User: The target is aldoketomutase: MKFLHSMIRVTDVEKSLHFYTELLGLKLLRKKDYPQGRFTLYYLATEEGEPEIEFTHNWDTQEYTQGNNFGHFAFQVDNIYQLCERLEEAGITILRPPRDGHMAFIKDPNGISIELLQAGDALPPSDKWRNRESVGSW
The starting design is a nanobody: QVQLQESGGGLVQPGGSLRLSCAASGSDFILLTMGWYRQVPGKERELVATIGSFGPPKFADSARGRFTISRGNAKNTVYLQMNNLKPEDTAVYYCWSKDLTINKPETWGQGTQVTVSS

Modelled complex:
């Protein structure tokens, strides 16, 4: 058995592609159009051959709800402080700041929760993040 | 395969204006970063401007303030408006594109001549 992908539904494809590719550094592997069904699929991963996130864009759907059971994706990152600074500068709310130099939570443009985990040991304390309060839920 | 078709080049006097167009086909336009390079004979191609589906346009220093770049997503077309043209702007202008999807080559148009002469 091999885990291939998880799927999420997206409304604004450009915003979702920007978030996952330019901001998070994932690669767009392929795109498949299904005009008769009026939807498009996008496949993203950290590298070719890794587990994928599939975007489903239904052309006629403008909104989705998350329900009360939805979880999160998790990504291991090279430097959680640098990534969170870049995300914040891009207007992404840091819901759970990396106070411990190890873990943070954000949401994607569709309301999907994202856990960020520092590769290796937690980074040394940062004055910017050490006492930063959490906001919202994740 | 992406195909690029340029138009709008020609002869213009110094201080004049031209508008270049580049129509793209063979790929999803929202995945393309589009742009313009130019080449003077005997020199390498140099960047003029680029525009993606997200983020601001980028300009070379020689073009900043005089040129604008825009996208017509409904027509799969990128436009370069060139104002206050100078003899130094004389070159072959090439449309260029890069697909966000991995393992796809950059694509170049055939080029359109812009000549600015007094």
How does it sit?

Reply: Everything said here about structure and binding comes from computed predictions rather than measurements. Residues are numbered sequentially along each chain, without an antibody scheme.

The nanobody covers a target helix and a neighbouring strand. In CDR1, Asp28 forms a salt bridge with target Lys31, Ile30 touches target Glu14, and Leu31 meets target Leu28. Phe54 in CDR2 rests on the helix's His18 and Glu22. In CDR3, Leu100 nestles against target Leu17, Thr21 and Leu28. Ile102 lies against target Lys27, Leu29 and Glu48, with a backbone-to-backbone hydrogen bond to target Leu28, while Asn103 hydrogen-bonds to that same Glu48.

User: What happens in the first trial, D28N/L100I?

Reply: Computed binding goes down, and the start remains the best design so far. Asn28 lacks the charge that paired with target Lys31, and Ile100 moves a branch closer to the backbone beside target Leu17 and Leu28. No reliable pose emerges, and either edit could be responsible.

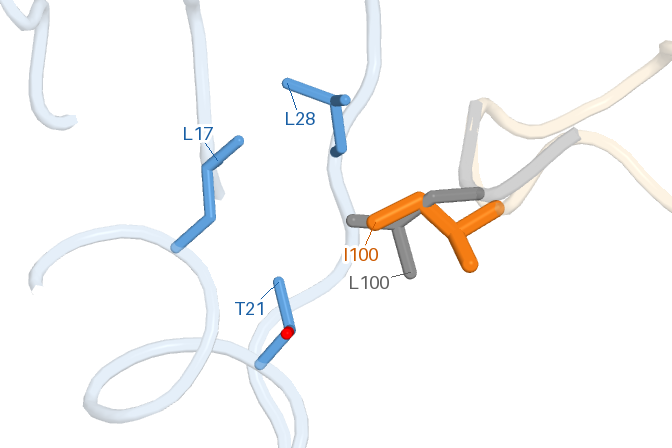
L100I near target Leu17, Thr21 and Leu28, with the old side chain gray, the new one orange and target residues blue. In every panel, a dashed line is a polar contact in that particular model; the text counts only contacts that most of the models share.

User: And S53H/F54Y/L100D?

Reply: It is a far poorer predicted binder, with no trustworthy placement. His53 adds bulk near target Glu14, and Tyr54 adds a hydroxyl to the ring that met target His18. Asp100 is my main suspect, since burying a charge against the target's leucines would be costly.

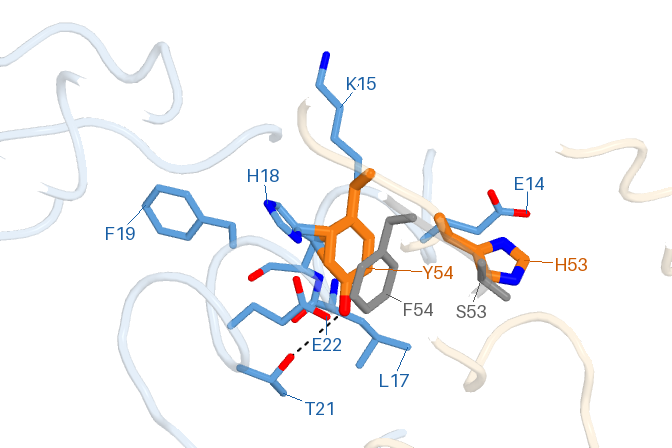
F54Y and S53H near target Glu14, His18 and Glu22.

User: What about I30Y/F54W?

Reply: This ranks better and becomes the best design so far. Tyr30 keeps the contact with target Glu14 and reaches target Tyr42, packing and hydrogen-bonding there. Trp54 retains target His18 and Glu22 and adds Leu17. The larger rings plausibly outweigh two drawbacks: binder Leu31 leaves target Leu28, now resting on Lys31, and binder Asp28 nears the like-charged target Asp33.

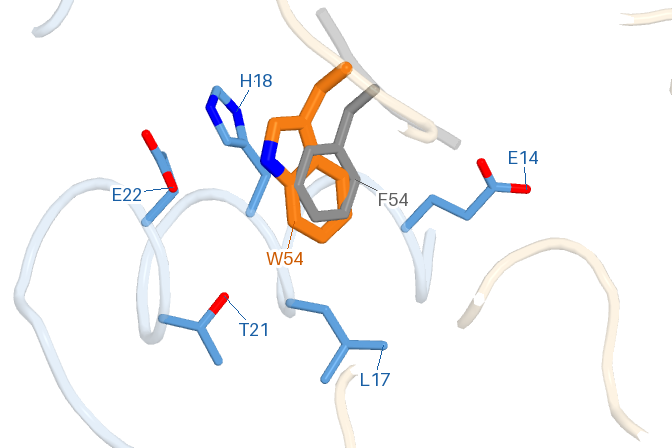
F54W near target Leu17, His18 and Glu22.

User: How does L31F/T101G fare?

Reply: It brings a large predicted loss and leaves the pose uncertain. Phe31 may be too bulky where leucine met target Lys31. Thr101 only grazed the target strand, but glycine could loosen CDR3.

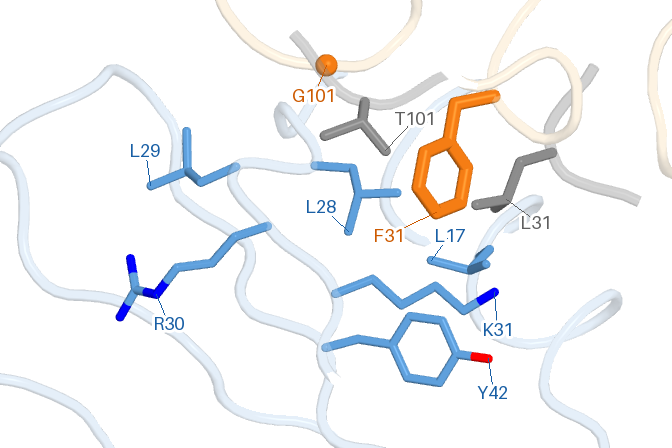
L31F and T101G near target Leu28, Arg30 and Lys31.

User: What does Y30K/T101Y do?

Reply: Computed binding falls sharply, with no dependable pose. Lys30 might have paired with target Glu14, but it gives up the ring and hydroxyl that engaged target Tyr42. Tyr101 could also crowd the strand.

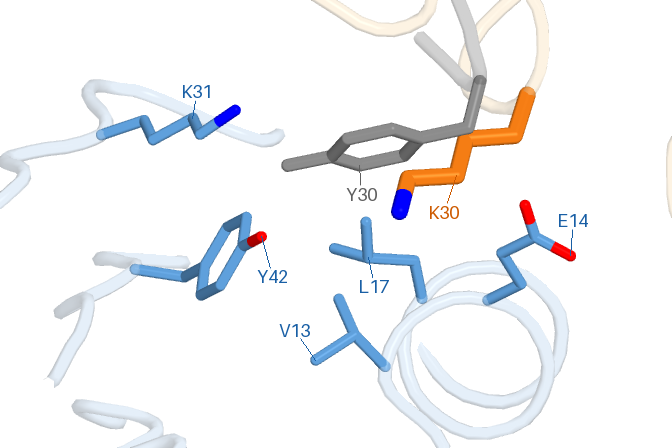
Y30K near target Glu14 and Tyr42.

User: And D28E/L31F/L100V/I102M?

Reply: This is expected to be a much weaker binder, and its position is unresolved. Glu28 lengthens the salt-bridging side chain, Phe31 adds bulk, Val100 shortens the reach toward target Leu17, and Met102 is more flexible along the strand. Each looks conservative, but their effects cannot be separated.

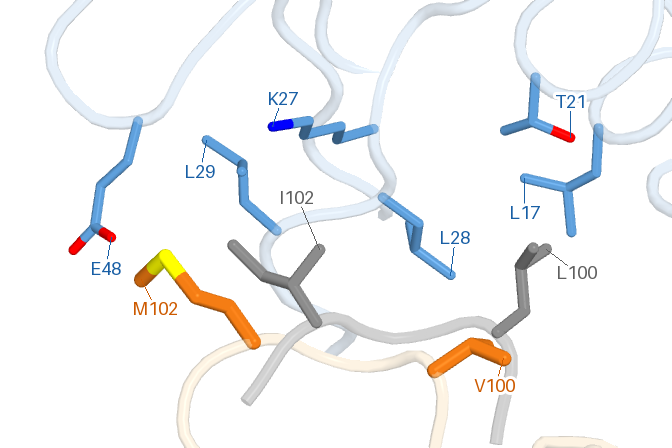
I102M and L100V near target Leu17, Lys27, Leu28 and Leu29.

User: What comes of D28E/G52Q/W54G?

Reply: It ranks far worse. Gly54 removes the ring covering target Leu17, His18 and Glu22, Gln52 adds a side chain where there was no steady contact, and Glu28 may shift the pairing with target Lys31. Without a credible pose, the cause stays open.

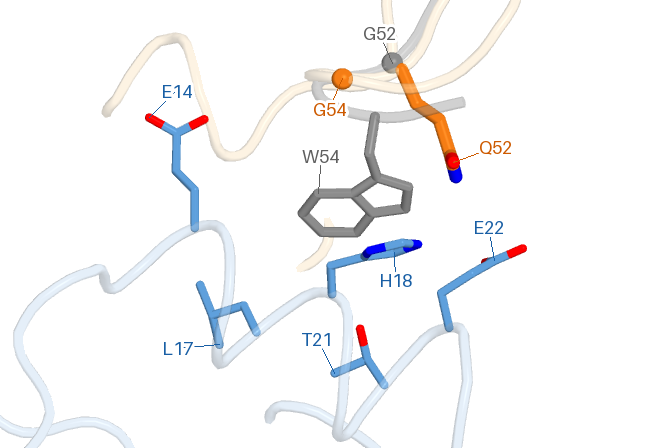
W54G and G52Q overlaid on the earlier pose, near target His18, Thr21 and Glu22.

User: How about D28K/Y30F/I102Q?

Reply: The predicted loss is large, with no clear docking. Lys28 would face target Lys31 with a like charge, Phe30 lacks the hydroxyl that bonded to target Tyr42, and Gln102 puts a polar group beside target Leu29. Any of these could hurt.

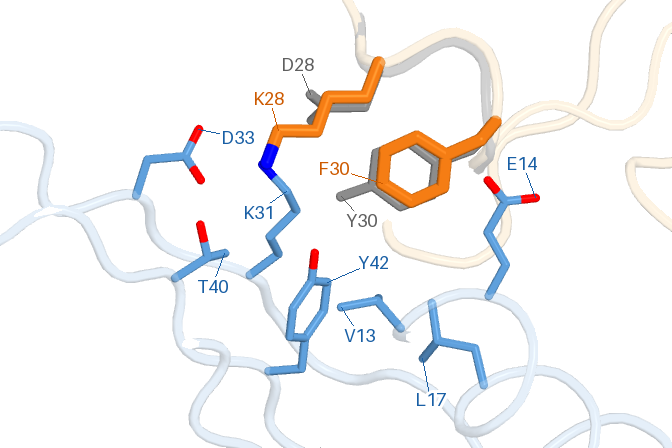
Y30F and D28K overlaid on the earlier pose, near target Glu14, Lys31 and Tyr42.

User: What about T101V/N103S?

Reply: Computed binding is about unchanged, so the I30Y/F54W design stays. Val101 packs against target Leu28, which threonine only brushed. Ser103 loses the hydrogen bond to target Glu48 and just grazes Leu29. The changes may cancel, or both may matter little.

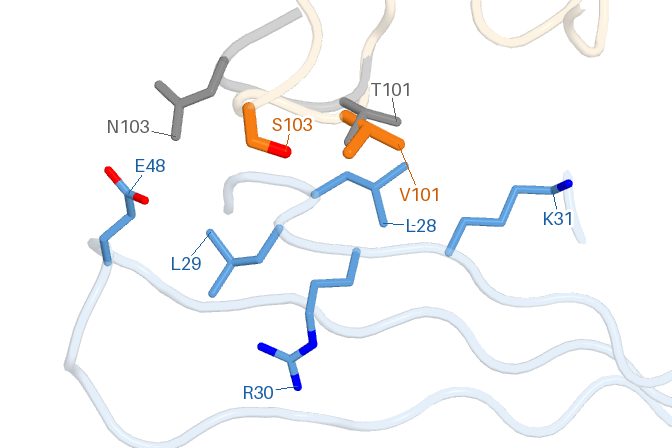
T101V and N103S near target Leu28, Leu29 and Glu48.

User: And Y30W/N103Y?

Reply: It is a poorer predicted binder. Trp30 lies on target Val13, Glu14 and Leu17 but loses Tyr42, while binder Leu100 slips off Leu17. Tyr103 keeps a hydrogen bond to target Glu48 and adds packing on Leu29. I infer that the new contacts do not repay the lost ones.

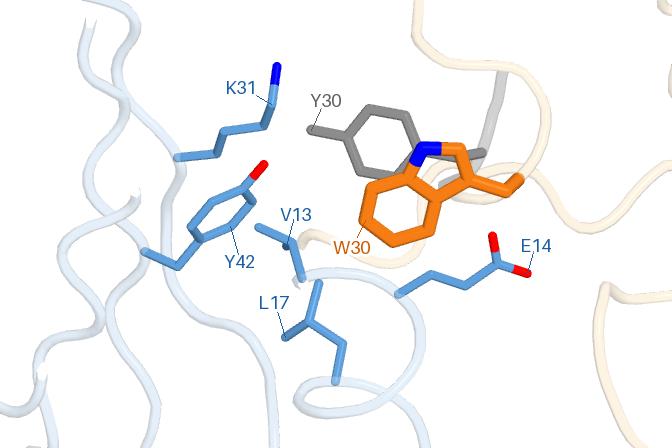
Y30W near target Val13, Glu14, Leu17 and Tyr42.

User: What happens with G52Q/W54G/L100I?

Reply: Computed binding goes up, making this the best design so far. Gly54 only skims the helix, but Gln52 now rests on target His18 and hydrogen-bonds to Thr21. Ile100 keeps target Leu17 and Leu28 while releasing Thr21. Binder Ser53 settles on target Glu14, binder Lys58 forms a salt bridge with target Glu22, and Ile102 gains packing on target Leu28. Binder Asp28 no longer sits close to target Asp33, though Asn103 loses its hydrogen bond.

Removing the ring may let CDR2 fit the helix differently. The same CDR2 pair ranked far worse with D28E, and L100I ranked worse with D28N, so keeping Asp28, combining these edits, or both may matter.

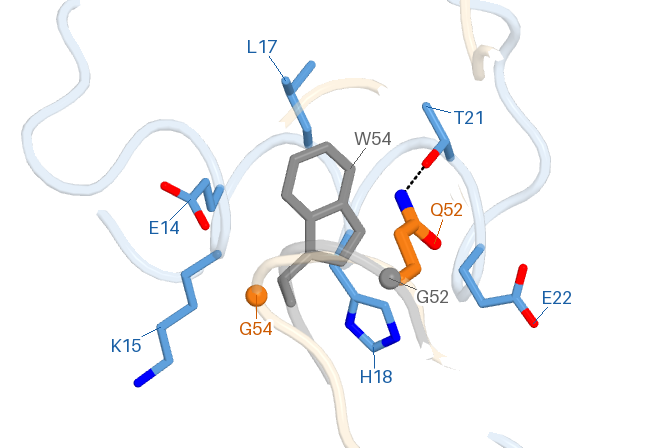
W54G and G52Q near target His18, Thr21 and Glu22, with the old binder overlaid on the new pose.

User: How does S53A/G55R do?

Reply: It ranks much worse and yields no convincing pose. Ala53 drops the hydroxyl from a residue touching target Glu14. Arg55 could suit the acidic helix, but it replaces a glycine near target His18 that the loop may need for turning.

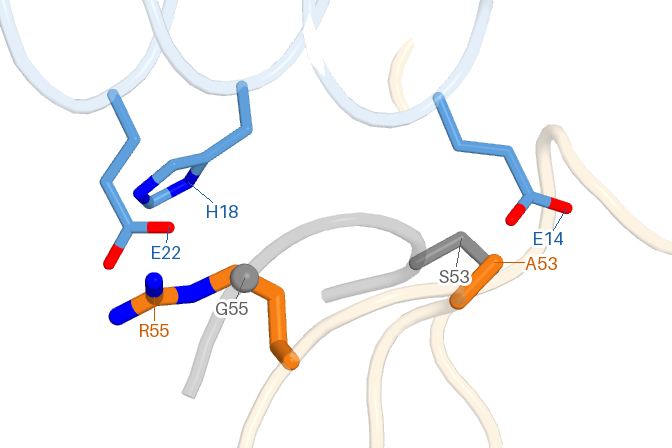
S53A and G55R near target Glu14, His18 and Glu22.

User: And T33I/T101L/I102V/N103G?

Reply: This is a predicted gain and takes over as the best design so far. Leu101 packs against target Leu28 and Arg30, which threonine merely brushed. Val102 loses target Glu48 but keeps Lys27, Leu28, Leu29 and the backbone hydrogen bond. Gly103 gives up only a faint touch, and position 33 makes no steady contact before or after. Better strand coverage by Leu101 is a plausible explanation, though it is not isolated.

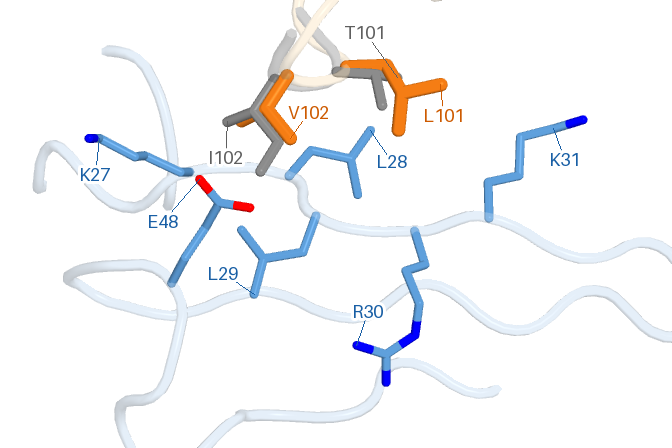
I102V and T101L near target Lys27, Leu28, Leu29 and Arg30.

User: What does L31W/G55L/L101W do?

Reply: Computed binding drops steeply, and no firm pose is found. Tryptophans replace the leucines that fitted against target Lys31, Leu28 and Arg30, while Leu55 adds bulk near target His18. Crowding is a reasonable guess.

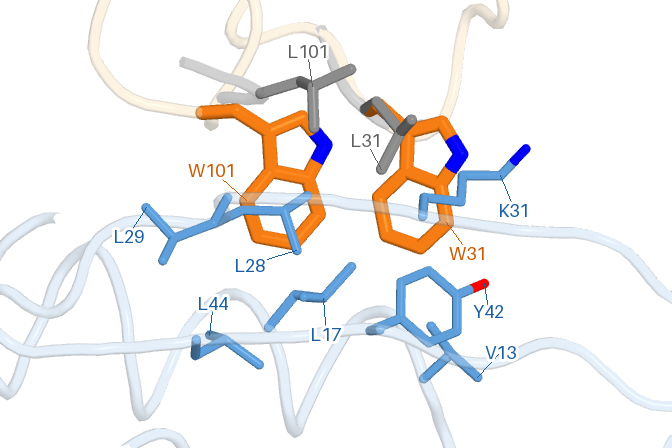
L101W and L31W overlaid on the earlier pose, near target Leu28, Leu29 and Lys31.

User: What about D28W/G54S?

Reply: It is expected to be a far weaker binder, with its placement in doubt. Trp28 cannot form the salt bridge to target Lys31. Ser54 is small, but might disturb a loop shape that glycine now permits beside the helix.

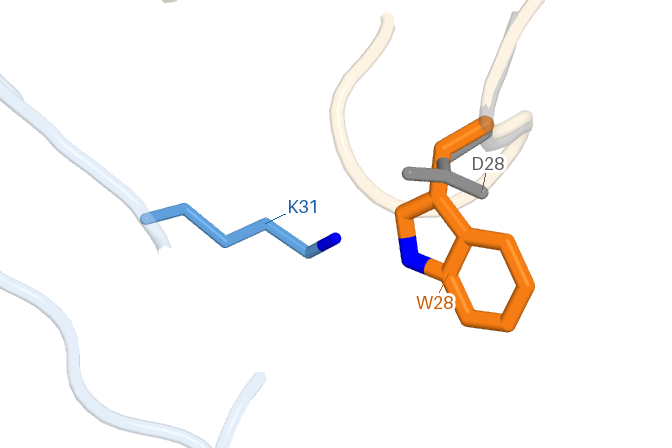
D28W overlaid on the earlier pose, near target Lys31.

User: And S53D/I100L/L101S?

Reply: This ranks far worse, without a reliable pose. Asp53 would bring a negative charge against target Glu14, and Ser101 gives up leucine's packing on target Leu28 and Arg30. Leu100 served in earlier designs, so it seems the less likely culprit.

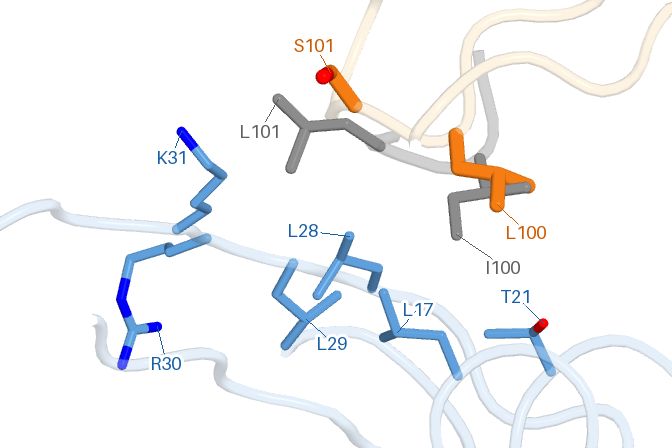
L101S and I100L overlaid on the earlier pose, near target Leu17, Leu28 and Arg30.

User: Which design is best overall?

Reply: The one from the thirteenth trial, which differs from the start by I30Y/T33I/G52Q/F54G/L100I/T101L/I102V/N103G. It is a far better predicted binder, with a confidently modelled interface.
Its sequence is: QVQLQESGGGLVQPGGSLRLSCAASGSDFYLLIMGWYRQVPGKERELVATIQSGGPPKFADSARGRFTISRGNAKNTVYLQMNNLKPEDTAVYYCWSKDILVGKPETWGQGTQVTVSS

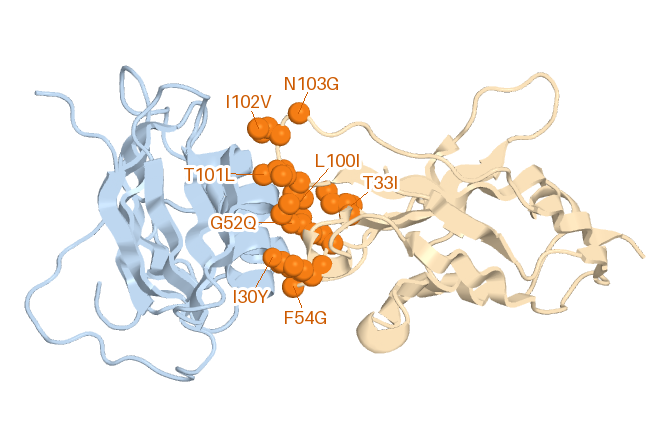
The whole final complex, with the target pale blue, the binder pale orange and side chains that differ from the start as orange spheres.

User: What does this target want from a binder?

Reply: The predictions favor medium-sized aliphatic side chains in CDR3. Ile100 covers target Leu17 and Leu28, Leu101 meets target Leu28 and Arg30, and Val102 follows the strand while holding the backbone hydrogen bond. The bond from position 103 to target Glu48 appears dispensable.

In CDR1, they favor Asp28 opposite target Lys31, Leu31 against that same lysine, and Tyr30 spanning target Glu14 and Tyr42. In CDR2, a large ring at 54 can cover the helix, but the best design uses glycine there, with Gln52 on target His18 and Thr21, Ser53 on target Glu14, and Lys58 paired with target Glu22.

Designs ranked worse whenever they replaced binder Asp28, Tyr30, Ser53 or Gly55, put a ring at 31 or 101, or put a charge at 100. Those changes always came with other edits, so they are patterns to avoid rather than individually established causes.